A single aspartate lies on a strand of this archaeal ferredoxin, offering a negative charge beside a proline-bearing loop and a short run of helical side chains. The starting binder, a helical protein of 84 residues, lies across this patch. Every structure and outcome here is a prediction, and no binding has been measured.

Target: MTHKAIVVDQMRCNGCQICEIHCSRIKEGKVWLEASRIRIFPFYPGIDIAVVCQQCENAPCMDACPVDAFYRDKGTDAVLIDQEKCVGCRSCIKACPIGAIHLHPEGKKAIKCDLCGGDPECVKRCPENALEYRMTPFDAKKSPDEIAEDIKKKFMITG

Starting binder: GIKEEMALYIILESLQIILIVFEILKLEKDVESAKKAFKKVLFHHFMRILESLKLINGPEEDKEKVEKLLEPEVLDKIVEFFFQ

Structure prediction before any mutation:
């Protein structure tokens, strides 16, 4: 039905990466953009796509994991990865339709957004209010490439 | 025109970089970690400028100048200058 996720208004995102700064600081103890769970990808002039796990109800990453490292947080229902079980095989990365999972730059295990236990730092810090922690009926579908192309077409038509 | 729009875009990118640097400095007390983060921010925003120039078929000399800024050694110099 519905679930909580960090919903992105891609038209508001200006690509400033402040969300990556704060996310990495809270998750890793230091500013480390490569380890941020939310990631900003530049595609075209003025078009940056913010990618963050949508905490899908029908989570293909969970279905793909061969060692059953994925589980749901009881408080937030966030899709979580047991780091002790994870072997870094990349199956979940390949399964995610939006590319919201990647390997930790040093640890080589899969990392993704965990909603910060229900108090997402990135939402609080976005200066453009492009991020909202709310109920959504939608699982992740469109890849960043598809989103960027849709926005580019709208921009080229009007401009 | 397009020249004026591109100049405005570069100014806005520069202001955005300044704001991001202040945020990094507020949060990261380890100087070397702050430098690494700033370098990544510079690369991201210089790439945005380069892609913009490519889209509008901007002057080759402008594209070459931005491509120079993307070189790791140049980025390091910019970062070191900001952190002295």
């Amino acid at each position: 039905m519905t679930h909580k996720a960090i919903v992105v208004d891609q038209m508001r995102c200006n690509g400033c990466q402040i969300c990556e700064i704060h996310c990495s600081r809270i998750k890793e103890g230091k500013v480390w953009l490569e380890a941020s769970r939310i990631r900003i990808f530049p595609f075209y002039p003025g078009i940056d796509i913010a990618v963050v796990c949508q905490q899908c109800e029908n989570a293909p990453c969970m279905d793909a994991c061969p060692v059953d490292a994925f589980y749901r947080d009881k408080g937030t229902d966030a899709v979580l990865i047991d780091q002790e079980k994870c072997v870094g095989c990349r199956s979940c990365i390949k399964a995610c339709p939006i590319g919201a999972i990647h390997l930790h730059p040093e640890g080589k295990k899969a990392i993704k957004c965990d909603l910060c236990g229900g108090d997402p730092e990135c939402v609080k810090r976005c200066p453009e209010n492009a991020l909202e922690y709310r109920m959504t009926p939608f699982d992740a579908k469109k890849s960043p490439d598809e989103i960027a192309e849709d926005i580019k077409k709208k921009f080229m038509i009007t401009g | 025109g397009i020249k004026e729009e591109m100049a405005l875009y570069i100014i806005l990118e520069s202001l955005q970089i300044i704001l991001i640097v202040f945020e990094i400095l507020k949060l990261e007390k380890d100087v070397e970690s702050a430098k690494k983060a700033f370098k990544k921010v510079l690369f991201h925003h210089f790439m945005r400028i380069l892609e913009s120039l490519k889209l509008i078929n901007g002057p080759e000399e402008d594209k070459e100048k931005v491509e120079k800024l993307l070189e790791p050694e140049v980025l390091d110099k910019i970062v070191e200058f900001f952190f002295q």

The binder touches the target with its first two helices and the loop between them. Replacements are always in the binder, and target residues are marked as such.

## Variant 1

Problem: How does Y to H at position 9, E to R at 28 and A to M at 37 stack up against the starting design?

Solution: Behind it in predicted binding, with no reliable pose. Y9 only grazes the target, but loop residue E28 hydrogen-bonds to the backbone of target V31, and A37 rests against the same valine. Reversed charge or added bulk may unsettle that corner.

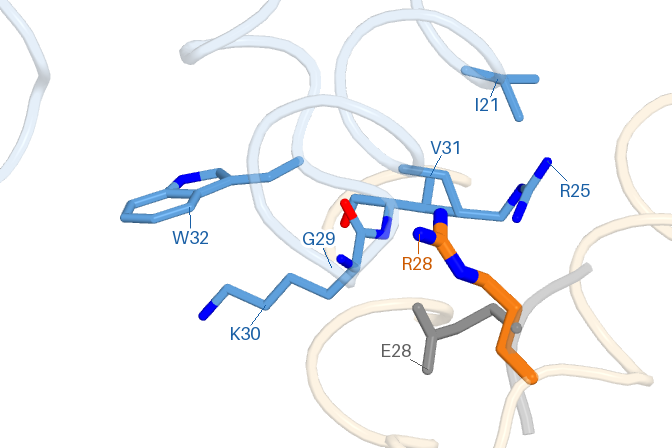
E to R at 28, overlaid on the earlier pose near target R25, K30 and V31, with the old side chain gray, the new orange and the target blue. In every panel, a dashed line is a polar contact in that particular model; only those that persist from model to model count as bonds in the text.

## Variant 2

Problem: Does I to V at position 24, E to K at 28 and R to F at 48 qualify as an improvement?

Solution: It doesn't; predicted binding falls and the pose is uncertain. R48, on helix 2, forms a salt bridge with target D48, which phenylalanine cannot do. Shortening I24, which touches target I21, and reversing E28 may also contribute.

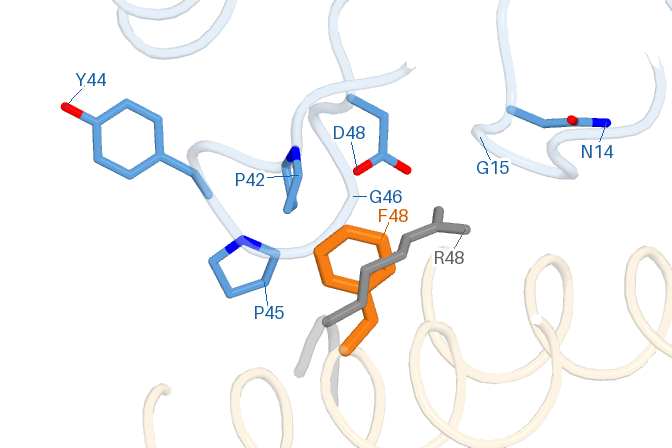
R to F at 48, with target N14, P42 and D48.

## Variant 3

Problem: Up, down or flat: where does binding go with K to P at position 29, M to K at 47 and R to K at 48?

Solution: Sharply up, in the prediction. K48 keeps the bridge to target D48 while giving up arginine's hydrogen bond to target N14. K47, K48 and E51 all now lean on target Y44, plausibly because their long carbon stems suit a ring. Position 29 makes no steady contact either way. The credit cannot be divided, and all three carry forward into the best design so far.

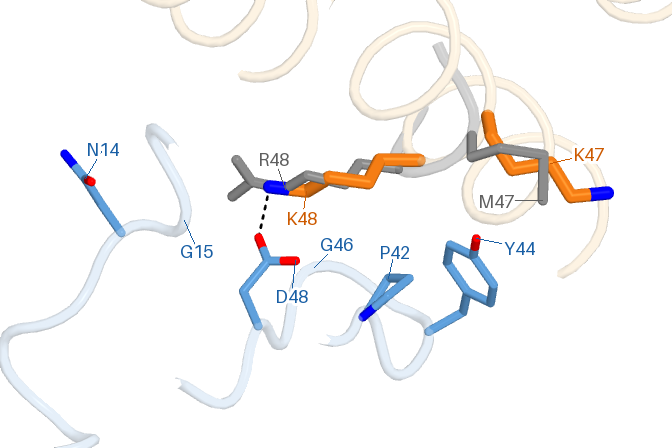
R to K at 48 and M to K at 47, with target Y44 and D48.

## Variant 4

Problem: Does H to T at position 44, K to L at 47 and L to S at 55 improve recognition of the target?

Solution: No, predicted recognition worsens. H44 touches target Q17 and P42 and hydrogen-bonds to target D48, whereas threonine hardly reaches Q17. L47 and S55 only brush target Y44 and P45, respectively. These shorter side chains seem to leave helix 2 undersupported.

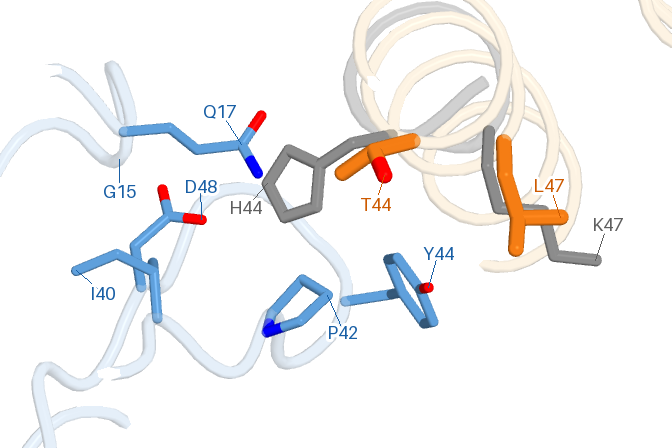
H to T at 44 and K to L at 47, with target Q17, P42, Y44 and D48.

## Variant 5

Problem: Is E to G at position 23, E to S at 28 and E to L at 51 a favourable change?

Solution: No, it is predicted to be strongly unfavourable, and no dependable pose emerges. The replaced glutamates touch target I18 and H22, K30 and V31, and Y44, respectively. Glycine also tends to loosen a helix.

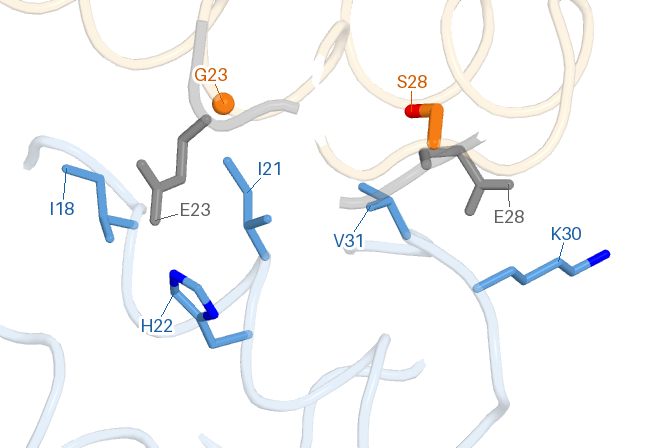
E to S at 28 and E to G at 23, with target I18, H22, K30 and V31.

## Variant 6

Problem: Would Y to T at position 9, L to E at 27 and K to Y at 47 disrupt binding?

Solution: Yes, severely, according to the model. Yet E27 gains a salt bridge with target R25, and Y47 still touches target Y44. K48 leaves that ring and T9 has no steady contact, but the contacts hardly explain so large a drop.

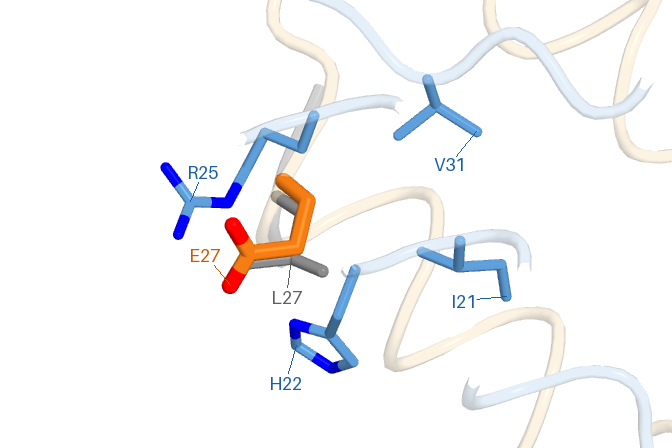
L to E at 27, with target I21, H22 and R25.

## Variant 7

Problem: How does Y to P at position 9, H to K at 45 and P to D at 72 compare with the best design so far?

Solution: Far behind in predicted binding. K45 trades histidine's hydrogen bond to target Q17 for one to the backbone of target G15. The binder shifts, and E28 loses its bond to target V31. Neither P9 nor D72 makes steady contact.

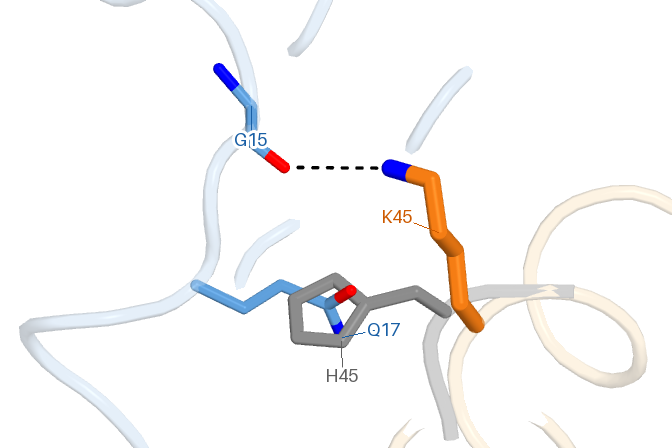
H to K at 45, with the old binder overlaid on the new pose beside target G15 and Q17.

## Variant 8

Problem: Does L to Q at position 27, V to F at 41 and E to Y at 51 earn a place?

Solution: It doesn't; computed binding goes down. The larger F41 reaches target Q17, and Y51 sits on target P45 instead of Y44. As the binder shifts, both Q27 and E23 lose target H22, which may outweigh the new contacts.

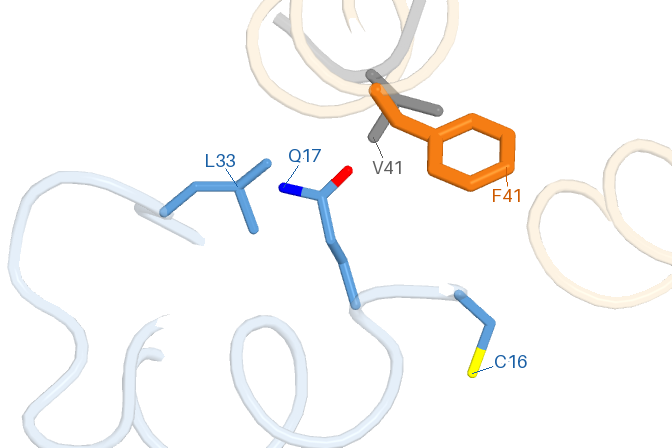
V to F at 41, with target C16, Q17 and L33.

## Variant 9

Problem: Up, down or flat for Q to L at position 16, H to M at 44 and S to Q at 52?

Solution: Steeply down, as modelled. L16 adds contact with target N14, and Q52 hydrogen-bonds to target D48 and nearby backbone. But M44 cannot supply histidine's bond and moves to target L33 and E34. The shifted pose also brings binder E13 near target D48, a likely repulsion.

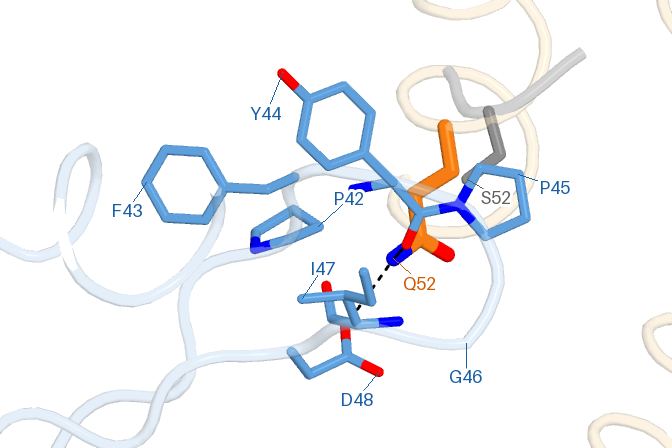
S to Q at 52, with the old binder overlaid on the new pose beside target Y44, I47 and D48.

## Variant 10

Problem: Is the target better recognised with I to E at position 20, E to H at 23 and L to N at 27?

Solution: No, predicted recognition is much worse, with no trustworthy pose. I20, on helix 1, lies against target C16, where a charge may be unwelcome. Both residues touching target H22 change as well.

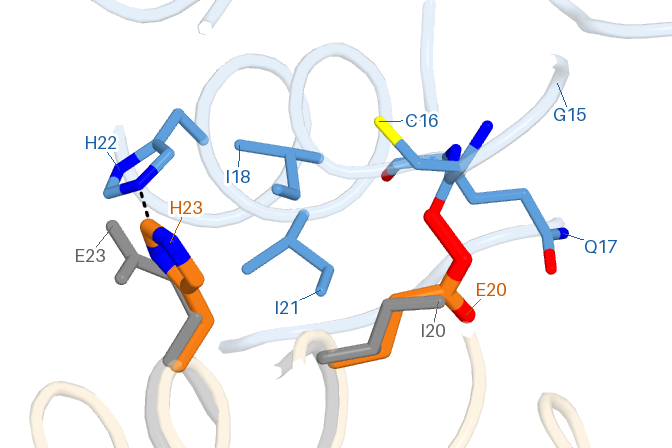
E to H at 23 and I to E at 20, with target C16, I18 and H22.

## Variant 11

Problem: Could I to T at position 20, E to D at 23 and E to S at 28 be favourable?

Solution: The prediction is strongly unfavourable, and the binder cannot be placed confidently. Aspartate keeps the charge but shortens the reach toward target H22. Smaller residues facing target C16 and V31 may thin the interface further.

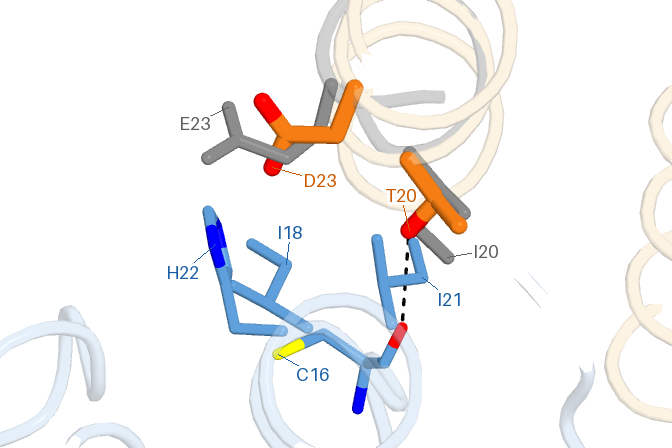
E to D at 23 and I to T at 20, with target C16, I18 and H22.

## Variant 12

Problem: Would A to R at position 37, H to R at 44 and K to V at 48 disturb binding?

Solution: Yes, predicted binding suffers badly and the pose is unresolved. Both helix 2 partners of target D48 are replaced. Valine cannot form a salt bridge, and the new arginines may be too long for their places.

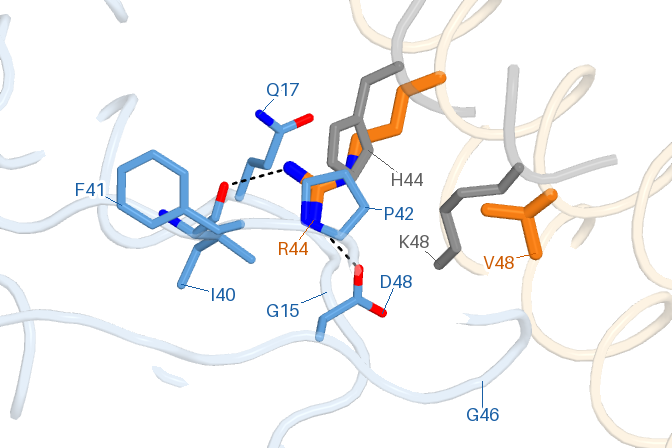
H to R at 44 and K to V at 48, with target Q17, P42 and D48.

## Variant 13

Problem: Where does K to Q at position 40, K to R at 47 and E to Q at 51 stand against the best design so far?

Solution: Behind it, by prediction. Q40 exchanges a salt bridge with target E34 for backbone hydrogen bonds at target V31 and L33. Positions 47 and 51 leave target Y44, and H44 loses its bond to target D48. The new bonds apparently do not compensate.

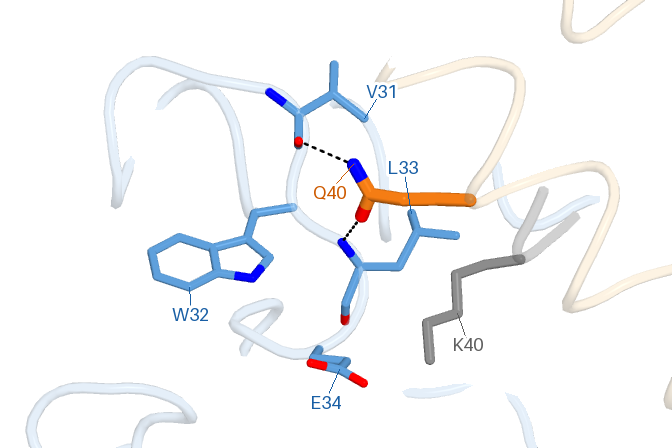
K to Q at 40, with target V31, L33 and E34.

## Variant 14

Problem: Does V to W at position 41, K to Q at 47 and K to L at 48 make the cut?

Solution: It doesn't; expected binding plunges, without a credible pose. Both lysines on target Y44 go, along with the charge facing target D48. Tryptophan may also crowd target Q17.

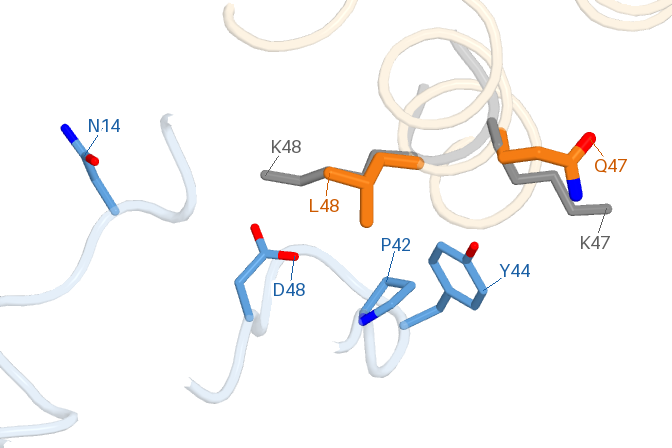
K to L at 48 and K to Q at 47, overlaid on the earlier pose near target Y44 and D48.

## Variant 15

Problem: Does binding go up, down or stay flat with I to V at position 20, E to D at 28 and K to M at 40?

Solution: Far down, in the model. V20 and D28 retain their hold on target C16 and V31. M40 touches target L33 and E34 but has no charge for the salt bridge. H44's bond to target D48 and the lysine contacts with target Y44 also vanish, so the cost may be spread along helix 2.

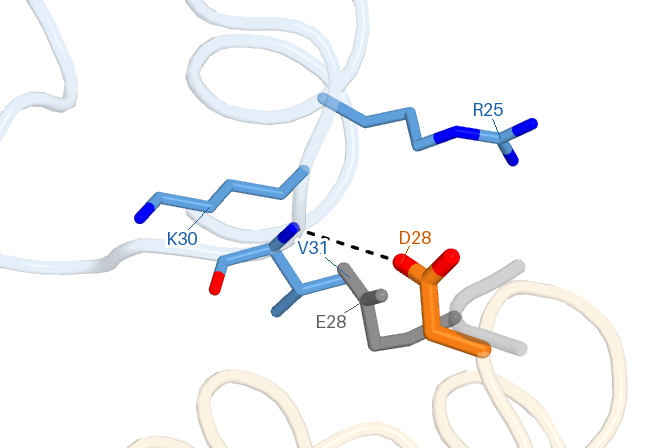
E to D at 28, with target R25, K30 and V31.

## Variant 16

Problem: Does Y to P at position 9, L to N at 27 and K to R at 48 improve recognition?

Solution: Yes, predicted recognition improves greatly, and all three carry forward. R48 bridges to target D48 and regains the backbone bond to target N14. P9 and N27 make no steady contact, but the binder shifts: I10 meets target P45 and G46, and I17 meets target N14, while I20 leaves target C16 and E23 leaves target H22. Each replacement has appeared in a poorer design, so the combination probably matters.

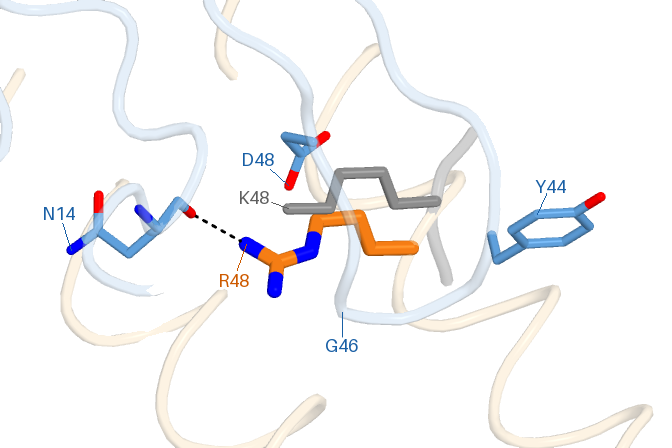
K to R at 48, with target N14 and D48.

## Variant 17

Problem: Is A to L at position 37, V to Y at 41 and L to W at 55 a change for the better?

Solution: No, it is computed to be very unfavourable, leaving no convincing pose. A37 fits against target V31 and L33, V41 touches target Q17, and L55 skims target P45. Enlarging all three may prop helix 2 away.

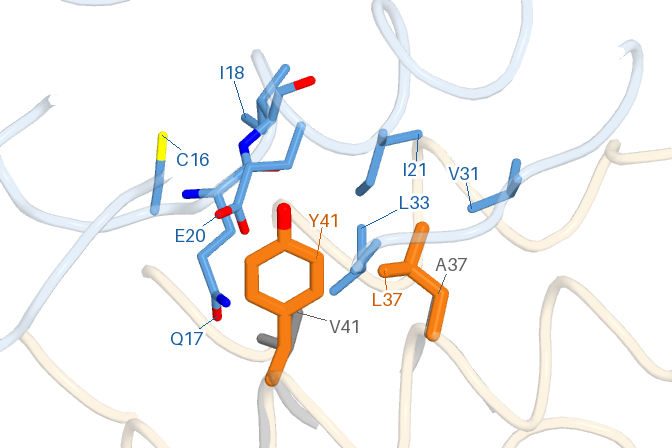
V to Y at 41 and A to L at 37, overlaid on the earlier pose near target Q17, V31 and L33.

## Variant 18

Problem: Would I to E at position 24, L to D at 25 and A to V at 37 disrupt binding?

Solution: Yes, the predicted loss is large and the pose uncertain. I24 and L25 cover target I18, I21 and V31, a greasy surface that probably suits carboxylates poorly. Valine also adds bulk at 37.

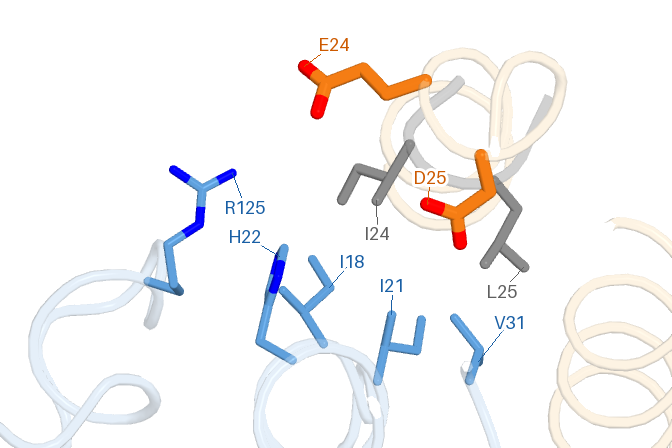
I to E at 24 and L to D at 25, overlaid on the earlier pose near target I18, I21 and V31.

## What this target wants

Variant 16 is the best overall, with a confident modelled interface and far better predicted binding than the start. It keeps P9, N27, P29 and K47, with position 48 back to arginine.

Final binder: GIKEEMALPIILESLQIILIVFEILKNEPDVESAKKAFKKVLFHHFKRILESLKLINGPEEDKEKVEKLLEPEVLDKIVEFFFQ

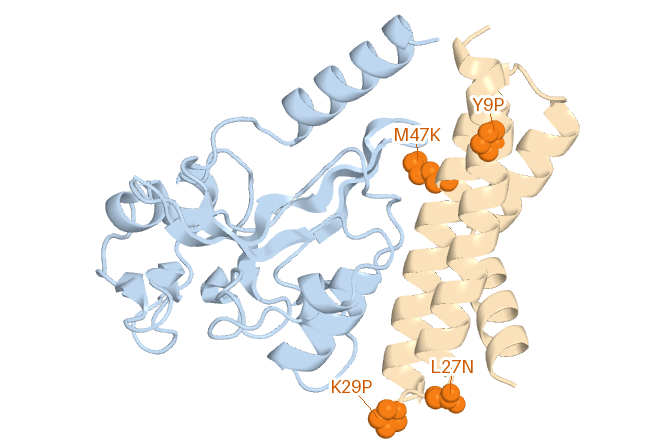
The final complex, with the target pale blue, the binder pale orange and side chains that differ from the start as orange spheres.

Because replacements came in groups, preferences at single positions are inferences. The predictions favour a positive residue at binder position 48 and histidine at 44, both engaging target D48, with K40 paired to target E34. E28 holds the loop against target V31 and, in the final pose, R25.

They also favour hydrophobic side chains along helix 1: I2 and M6 against target M156 and F155, I10 on target P45, I17 on target C16, and I24 and L25 over target I18, I21 and V31. Small residues suit 37 and 41. The things to avoid appear to be bulk at those two positions, charge at 24 and 25, and an uncharged side chain at 40 or 48, even when the variant gains contacts elsewhere.